# An antibody Fv against archaeal ribosomal protein eL20

The target is the archaeal large ribosomal subunit protein eL20: MSEIKIFRIIGNYMKNHKKYLFRKEVRALKEENALEKVLSQITSIGIFRRQISIQEIKEITLDEAQNYLIKELSE

The starting Fv, with each chain numbered sequentially, is: VH: QVQLQQPGAELVMPGASVKLSCKASGYRFTIKYMHWVKQRPGEGLEWIGEIWPILGETNDNQKFKGKATLTVDKSSSTAYMQLSSLTSEDSAVYYCARSFNPNSPMAGMAYWGQGTSVTVSS VL: DIQMTQSPSSLSASLGGKVTITCKASQDINGVLAWYQHKPGKGPRLLIHYASTLQPGIPSRFSGSGSGRDYSFSISNLEPVDIATYYCLQPFERNTFGAGTKLELK

Predicted complex (target, then binder):
Amino acid sequence: MSEIKIFRIIGNYMKNHKKYLFRKEVRALKEENALEKVLSQITSIGIFRRQISIQEIKEITLDEAQNYLIKELSE
Amino acid sequence: QVQLQQPGAELVMPGASVKLSCKASGYRFTIKYMHWVKQRPGEGLEWIGEIWPILGETNDNQKFKGKATLTVDKSSSTAYMQLSSLTSEDSAVYYCARSFNPNSPMAGMAYWGQGTSVTVSS
Amino acid sequence: DIQMTQSPSSLSASLGGKVTITCKASQDINGVLAWYQHKPGKGPRLLIHYASTLQPGIPSRFSGSGSGRDYSFSISNLEPVDIATYYCLQPFERNTFGAGTKLELK
């Protein structure tokens, strides 16, 4: 039985010749599932899949996720 | 360094099929689009299609529907294009090319293989 | 499909001179256009993306401009190494190359 993992996906999308960076963390069984979740989140705000560029997909630990969120909130 | 390695030449019979390979190295194969481009002798470049390896998702030039089939082997970081029902019109150099950084199909093709010369003869 | 009309099909120019190549799209491509250099025996080389943004390592004597359906590409201070065929590519919707422009030196 495959276990649920945490993935960090970093990328950008292009809109009106401007690049908008994103960093998403999602729970999924595989990288493919994580990618589809992130693509769905971004396309739900009117961005087409072909406008989205993926720079990194990485499995991360729970500590890495919590530390990132804590760090972002304290700044 | 990004490298896309293609065999130099293929000699094939009319009516047969051929499967061209493009072995990638120097980057994470699965998250970058791979494109295929055709050039007949004395003619310009013609885009065949693209594949996103992590999802297996393709976008194809309608002209090559039924002619070209794009696949990948993620474990060997290799992209493939199968050309079916070969005729003399299929004799050309075929390039694989990786999408530009930041890796969007809308950004074009930045890294190219050296091409495979396909010759269809009786 | 979006068609690309590239002009001229060939050019002859002098060392140190300037040339301009144009591409016209059959519909608005919102500045999403690339320019390539292709020399025999090698894969094509990306010079410019998004109409005007030079790739790292490309000399500033190469330039691009345009919007909507109309795009141009220029090489100033021509050198012998610039002998090549040049192509535009629209990657806005699928991908379409222009027919190419063969550059020769006088």
């Amino acid at each position: 039985m495959s276990e649920i993992k945490i993935f960090r996906i970093i990328g950008n999308y292009m809109k009106n010749h401007k690049k908008y960076l994103f960093r998403k963390e999602v729970r999924a069984l595989k990288e493919e599932n994580a990618l589809e979740k992130v693509l769905s989140q971004i396309t739900s705000i009117g961005i087409f899949r072909r406008q989205i560029s993926i720079q990194e997909i990485k499995e991360i630990t729970l500590d890495e996720a919590q530390n990132y969120l804590i760090k972002e909130l304290s700044e | 360094q990004v490298q896309l390695q293609q065999p130099g030449a293929e000699l094939v019979m009319p009516g047969a099929s051929v499967k061209l390979s493009c072995k990638a190295s120097g980057y994470r194969f699965t998250i970058k689009y791979m494109h295929w481009v055709k050039q007949r002798p004395g003619e310009g470049l013609e885009w065949i299609g693209e594949i996103w390896p992590i999802l297996g998702e393709t976008n194809d030039n309608q002209k090559f529907k039924g002619k070209a089939t794009l696949t990948v082997d993620k474990s060997s970081s290799t992209a493939y294009m199968q050309l079916s029902s070969l005729t003399s019109e299929d004799s050309a150099v075929y390039y694989c090319a990786r999408s530009f950084n930041p890796n969007s199909p809308m950004a074009g093709m930045a890294y190219w293989g050296q091409g495979t010369s396909v010759t269809v003869s009786s | 499909d979006i068609q690309m009309t590239q002009s001229p099909s060939s050019l002859s120019a002098s060392l140190g001179g300037k040339v301009t190549i144009t591409c016209k799209a059959s519909q608005d491509i919102n500045g999403v256009l690339a320019w390539y250099q292709h020399k025999p025996g090698k894969g094509p080389r990306l010079l410019i993306h998004y109409a005007s943004t030079l790739q790292p390592g490309i000399p500033s004597r190469f330039s691009g401009s345009g919007s909507g359906r109309d795009y141009s590409f220029s090489i100033s201070n021509l050198e012998p190494v610039d002998i090549a065929t040049y192509y535009c590519l629209q990657p806005f919707e699928r991908n379409t190359f222009g027919a190419g422009t063969k550059l020769e030196l006088k």

All structures here are models, and every verdict rests on a computed assessment of the interface rather than a measured affinity.

## The heavy- and light-chain loops

The first mutant combines heavy-chain L55W with light-chain F92I, and computed binding goes down sharply. In the starting design, L55 in CDR-H2 lies against target helix residues E32, L35 and E36, while the backbone of F92 in CDR-L3 hydrogen-bonds to target R50. The mutant cannot be placed reliably, so its contacts are unknown. Tryptophan may be too bulky against the helix, but either substitution could be responsible.

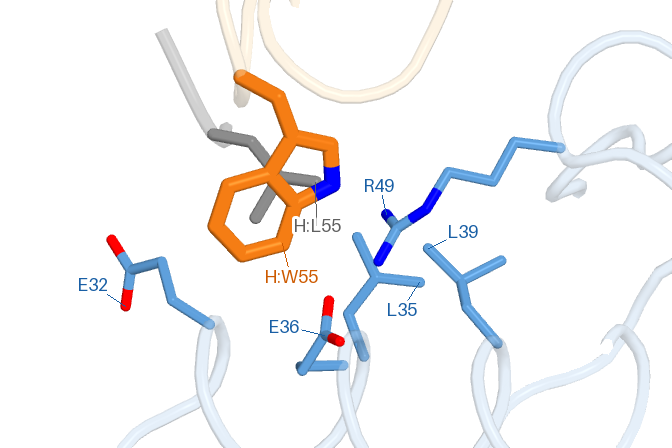
Heavy-chain L55W near target E32, L35, E36, L39 and R49, with the old side chain gray, the new one orange and target residues blue. Here and below, any dashes link polar atoms that lie close in one sampled model; the text follows the consensus of the predictions, so the two can differ.

Heavy-chain P105A, in CDR-H3, comes out ahead in the prediction. The proline only grazes target R50, whereas alanine settles against target Q51 and I52. Removing the ring frees a backbone NH and relaxes the loop, which may let it fit the target more closely. This mutant becomes the incumbent.

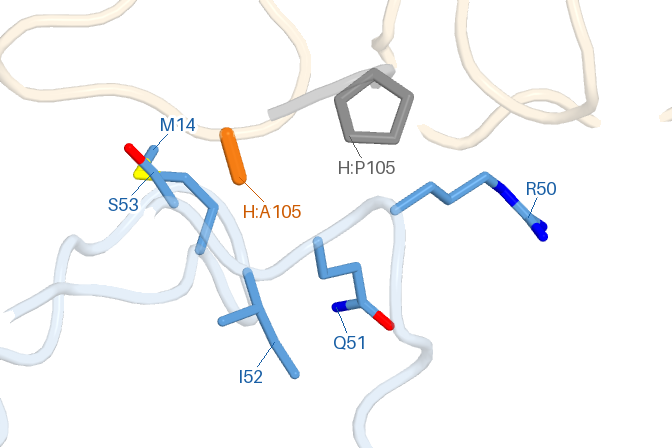
Heavy-chain P105A near target R50, Q51 and I52, with the old binder superposed on the new pose.

Pairing heavy-chain K32Y with the reversion A105P is expected to hurt badly. In the incumbent, K32 in CDR-H1 hydrogen-bonds to the backbone of target I54, and A105 touches target Q51 and I52. The mutant has no trustworthy pose. Since the starting design docks with P105, the tyrosine is suspect, although the loss against the incumbent may reflect both substitutions.

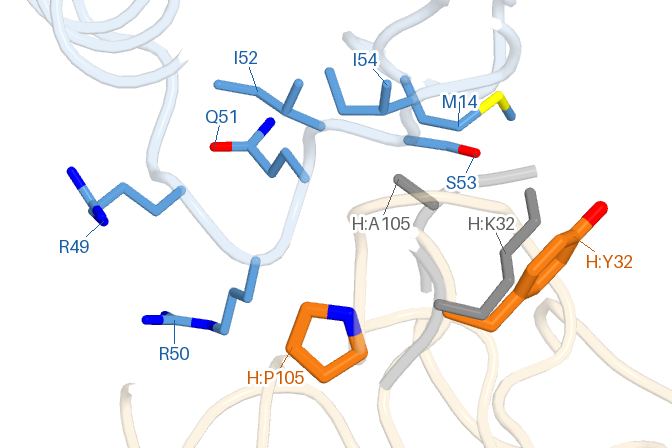
Heavy-chain A105P and K32Y near target R50, Q51, I52 and I54, with the mutant superposed on the earlier design's pose.

With heavy-chain P102N and M106Q together, computed binding goes up. P102 offers a backbone hydrogen bond to target Q55; N102 bonds to Q55 too, and its backbone engages target N12 and K19. Q106 keeps methionine's packing against target R50 and Q51 and adds a main-chain hydrogen bond with the backbone of R50.

Nearby, heavy-chain N103 gains a bond to target S53, and S104 bonds to the R50 backbone and rests on Q51. Heavy-chain A105 leaves Q51, and light-chain Y50 leaves target H17. CDR-H3 appears to settle into a richer polar network, though neither substitution can be credited alone. Both pass into the new incumbent.

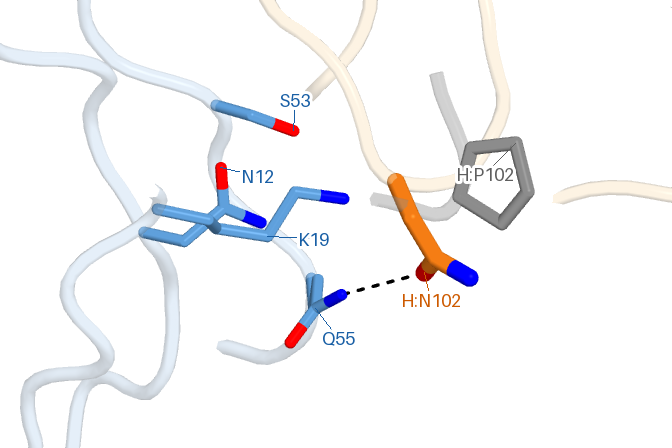
Heavy-chain P102N near target N12, K19, S53 and Q55.

## The rim and the target's strands

Light-chain E93R leaves computed binding essentially unchanged. Glutamate and arginine alike only brush target R50. A charge reversal beside an arginine might seem costly, but this CDR-L3 side chain is probably too peripheral to matter. The incumbent stays.

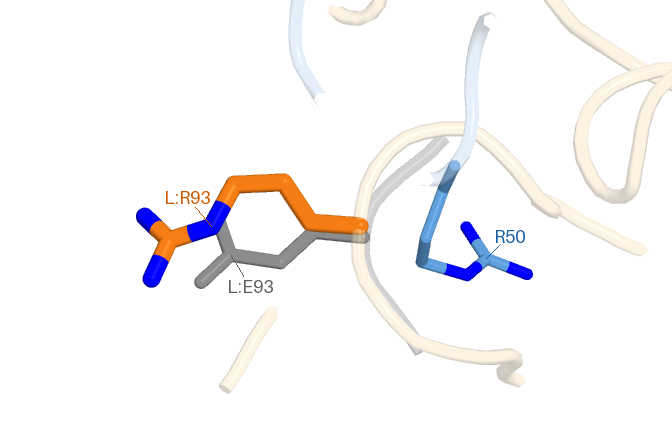
Light-chain E93R near target R50.

Heavy-chain I31L comes out level in the prediction and is not kept. Isoleucine in CDR-H1 covers target strand residues I54, Q55 and I57; leucine gives up Q55 but retains both isoleucines. Hydrophobic cover seems to matter more here than where the side chain branches.

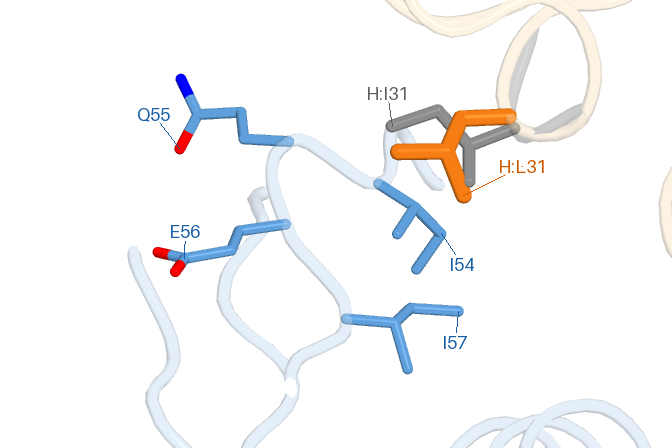
Heavy-chain I31L near target I54, Q55 and I57.

Heavy-chain N102H is expected neither to help nor to hurt. Histidine preserves the hydrogen bonds to target N12 and Q55, trades the backbone bond to K19 for one to S53, and leans on Q55. Heavy-chain K32 loses its bond to the target I54 backbone. These exchanges apparently balance, and asparagine remains.

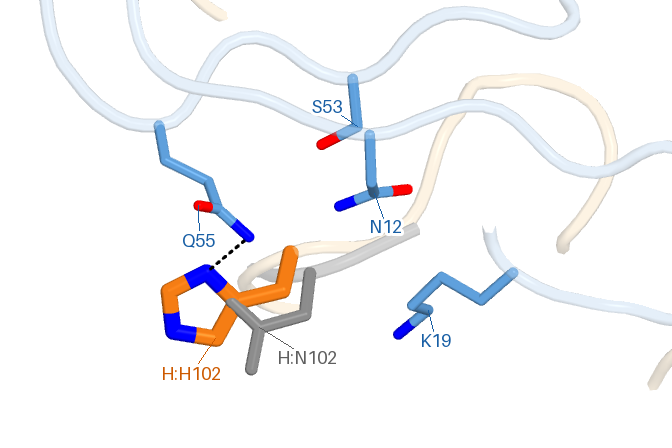
Heavy-chain N102H near target N12, K19, S53 and Q55.

## Around target R50

Computed binding hardly moves with heavy-chain N59D, in CDR-H2. Asparagine has only a glancing contact with target R50, and aspartate makes no lasting contact, so the added charge yields no salt bridge. Heavy-chain E57 comes near the like-charged target E36, and heavy-chain Q106 slips off Q51, at no evident net cost. The substitution is dropped.

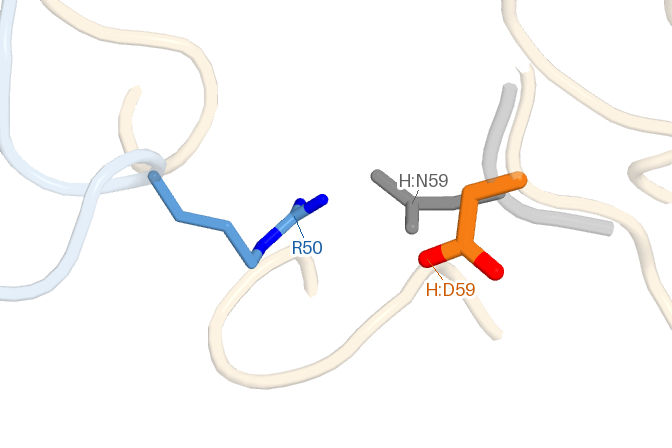
Heavy-chain N59D near target R50.

The mutant carrying heavy-chain Y33S and N102V comes out far behind in the prediction. Y33 in CDR-H1 lightly touches target R49 and R50, and serine loses even that. Valine merely skims target N12 and K19, without asparagine's hydrogen bonds to them or to Q55, and heavy-chain E57 again approaches target E36. Valine's branching could distort CDR-H3, or removing the tyrosine could leave the loops unsupported; this mutant cannot separate the two.

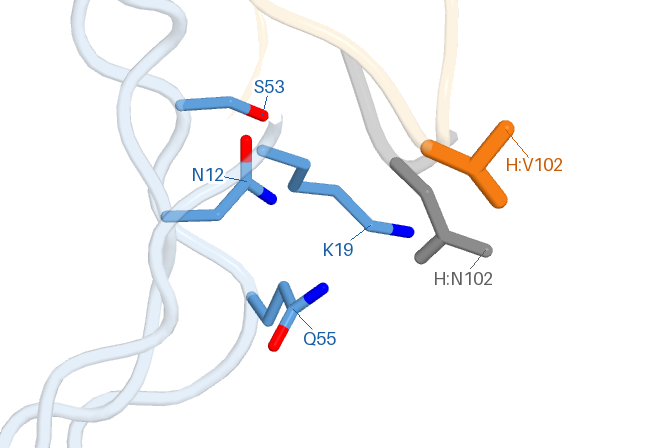
Heavy-chain N102V near target N12, K19, S53 and Q55.

Heavy-chain N59K together with S104I sends computed binding down steeply. Lysine puts a positive charge near target R50, which asparagine only brushed. S104 bonds to the R50 backbone and nestles against target Q51 and I52, while isoleucine holds no stable contact. The backbone bonds from heavy-chain N102 and Q106 also vanish, and heavy-chain E57 nears target E36. Charge repulsion and a displaced CDR-H3 are both plausible causes.

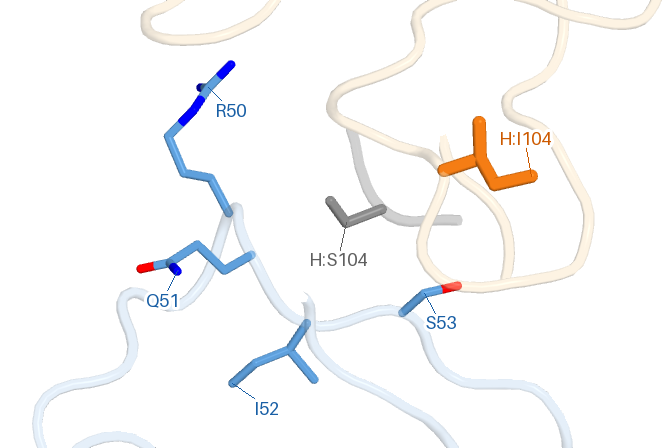
Heavy-chain S104I near target R50, Q51, I52 and S53.

On its own, heavy-chain S104Q is expected to hurt. Glutamine rests against target S53, abandoning serine's bond to the R50 backbone and its packing on Q51 and I52. Polarity is evidently not enough. Consistent with the isoleucine mutant, this site seems to need a short side chain that can hydrogen-bond close to the loop.

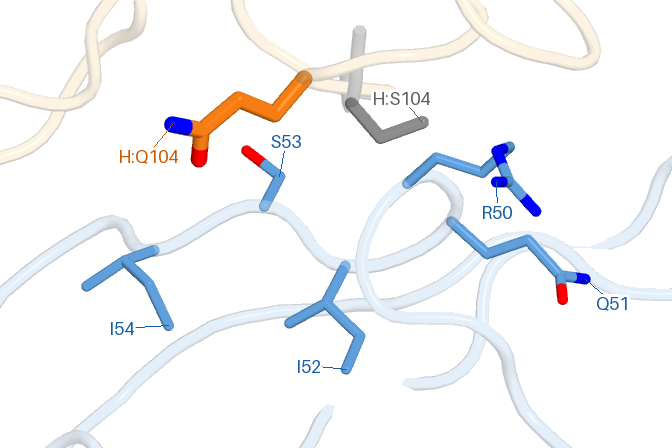
Heavy-chain S104Q near target R50, Q51, I52, S53 and I54.

## The helix face and CDR-L3

Heavy-chain L55H comes out well behind in the prediction. Leucine sits snugly on target E32, L35 and E36, but histidine makes only marginal contact with L35, E36 and R49. Heavy-chain E57 loses its salt bridge to target R49 and lies near E36, and heavy-chain A105 lifts off R50. An aliphatic side chain probably fits this helix better than a flat ring, which would also agree with the mutant containing L55W.

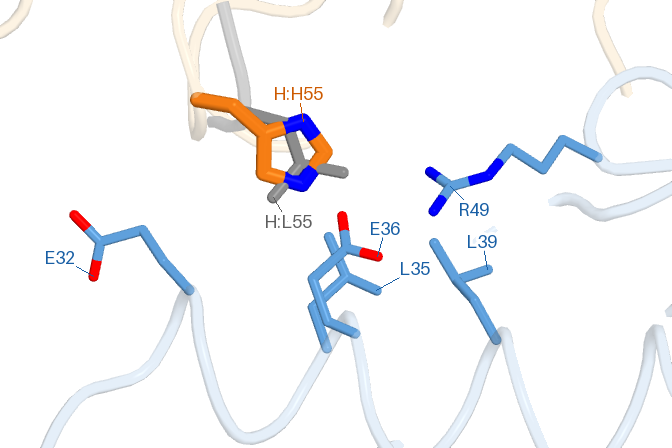
Heavy-chain L55H near target E32, L35, E36, L39 and R49.

Light-chain E93Y makes no appreciable difference to computed binding and is not adopted. Tyrosine, like glutamate, stays at the edge of target R50. Acidic, basic and aromatic residues all fare alike here, suggesting that this side chain contributes little.

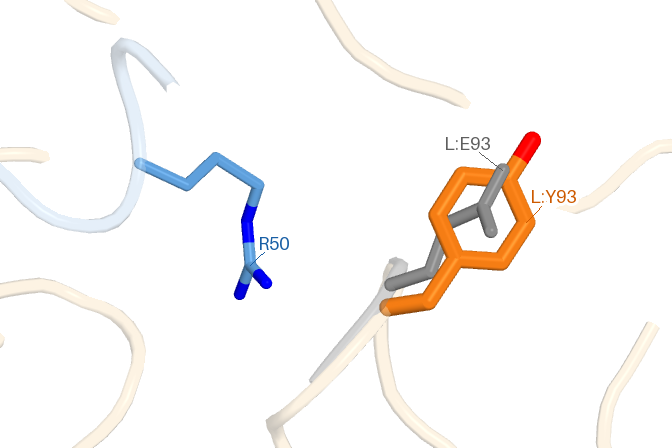
Light-chain E93Y near target R50.

For heavy-chain W52K, computed binding goes down a long way. The CDR-H2 tryptophan spans target L35, L39 and I54, a hydrophobic patch joining helix and strand. Lysine scarcely reaches target I54, and new packing of heavy-chain I54 against target E31 and E32 does not compensate. A slender, charged side chain presumably cannot replace the broad indole surface.

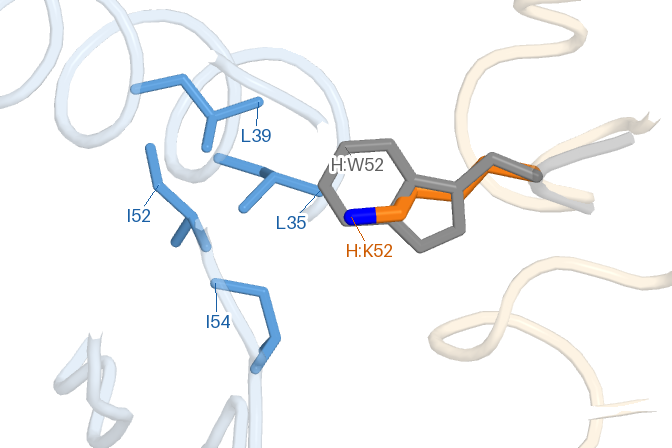
Heavy-chain W52K near target L35, L39, I52 and I54.

Heavy-chain I54H is expected to hurt severely. Isoleucine packs against target L35; histidine keeps that contact, adds E32 and hydrogen-bonds to E31. Elsewhere the changes are mixed. Heavy-chain Y33 and N102 gain packing and light-chain N30 bonds to target H17, while heavy-chain I31, K32 and L55 lose contacts with target Q55, I54 and E32, respectively. The contacts do not readily explain so large a drop, though partly burying a polar ring against L35 may be costly.

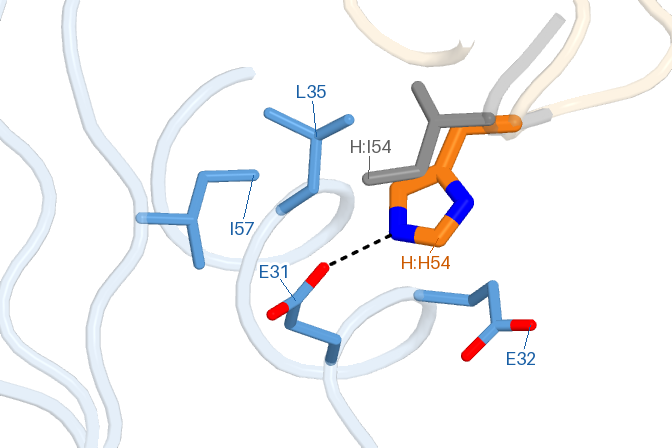
Heavy-chain I54H near target E31, E32, L35 and I57.

## CDR-H3 and CDR-L3

Heavy-chain N102Y ties with the incumbent in the prediction and is not retained. Tyrosine keeps the backbone bonds to target N12 and K19, and packs against Q55 instead of hydrogen-bonding to it. Heavy-chain W52 loses touch with target L35, and N103 loses its bond to target S53. Asparagine, histidine and tyrosine all preserve backbone bonding to the strands, unlike the mutant containing valine, so that may be what this position chiefly provides.

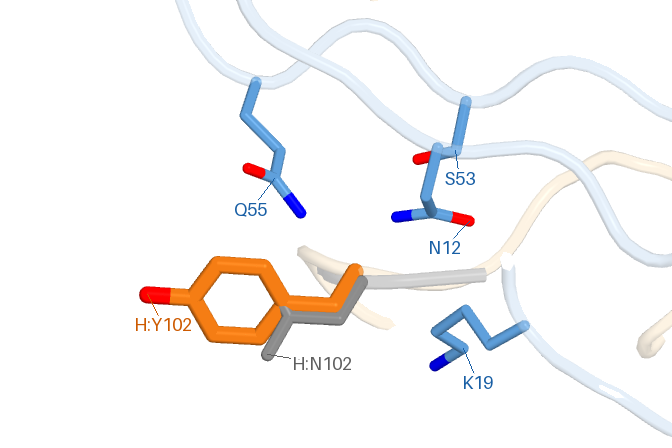
Heavy-chain N102Y near target N12, K19, S53 and Q55.

Computed binding goes down with heavy-chain Q106D. Aspartate keeps the main-chain bond with target R50 and the contact with Q51, but no longer packs on R50 and forms no salt bridge to it. Light-chain F92 loses its bond to R50, while light-chain N30 gains one to target H17. Methionine and glutamine both lie against the arginine, so length probably serves better here than negative charge.

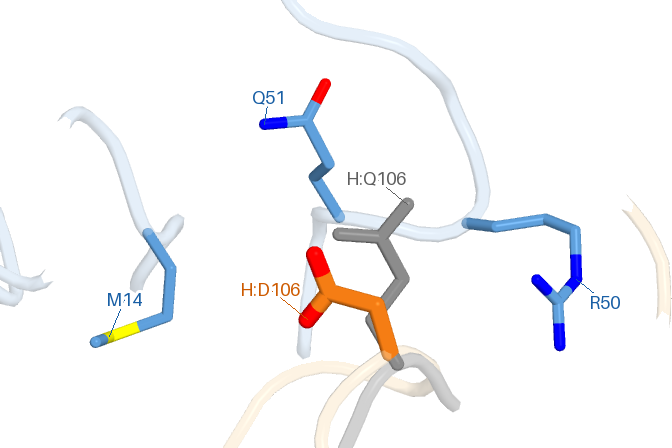
Heavy-chain Q106D near target M14, R50 and Q51.

Light-chain P91G, in CDR-L3, is expected to help. Both proline and glycine hydrogen-bond to target R50 through the backbone, so the visible differences lie elsewhere. Heavy-chain Y33 now packs on R50, and heavy-chain N102 leans on target Q55 and switches a backbone bond from K19 to S53. The bonds from heavy-chain K32 to target I54 and from light-chain F92 to R50 disappear. Glycine may give the loops room to close around the arginine, although the contacts do not establish this. The mutant becomes the incumbent.

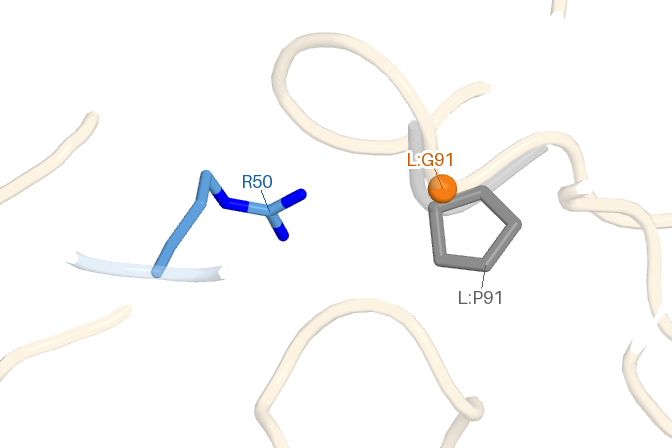
Light-chain P91G near target R50.

## What the target wants

The best design carries heavy-chain P102N, P105A and M106Q with light-chain P91G. It comes out far ahead of the starting Fv in the prediction, and its interface is confidently modelled.

Its sequence is: VH: QVQLQQPGAELVMPGASVKLSCKASGYRFTIKYMHWVKQRPGEGLEWIGEIWPILGETNDNQKFKGKATLTVDKSSSTAYMQLSSLTSEDSAVYYCARSFNNNSAQAGMAYWGQGTSVTVSS VL: DIQMTQSPSSLSASLGGKVTITCKASQDINGVLAWYQHKPGKGPRLLIHYASTLQPGIPSRFSGSGSGRDYSFSISNLEPVDIATYYCLQGFERNTFGAGTKLELK

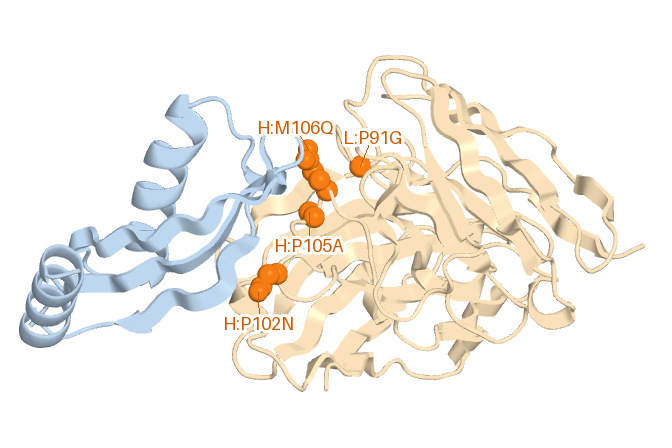
The whole final complex, with the target pale blue, the binder pale orange and side chains that differ from the start shown as orange spheres.

The predictions favor hydrophobic cover over target L35, L39, I54 and I57. That means a broad aromatic at heavy-chain 52, aliphatic residues at heavy-chain 54 and 55, and isoleucine or leucine at heavy-chain 31. Around this patch, heavy-chain R28, E57 and K74 form salt bridges with target E31, R49 and E32, respectively, although none was substituted to test its worth.

Target R50 is the other focus. In the final model, heavy-chain E50 pairs with its charge, heavy-chain Y33, A105 and Q106 pack against it, and the backbones of light-chain G91 and R94 hydrogen-bond to it. The predictions favor a small hydroxyl side chain at heavy-chain 104, alanine at 105, a long neutral side chain at 106 and glycine at light-chain 91. Heavy-chain 102 accepts asparagine, histidine or tyrosine, and light-chain 93 is permissive.

Every predicted gain includes the removal of a proline from CDR-H3 or CDR-L3, suggesting that these loops need freedom to present their backbones to the target. The predictions argue against polar or charged replacements at heavy-chain 52, 54 and 55, extra bulk at 104 and aspartate at 106.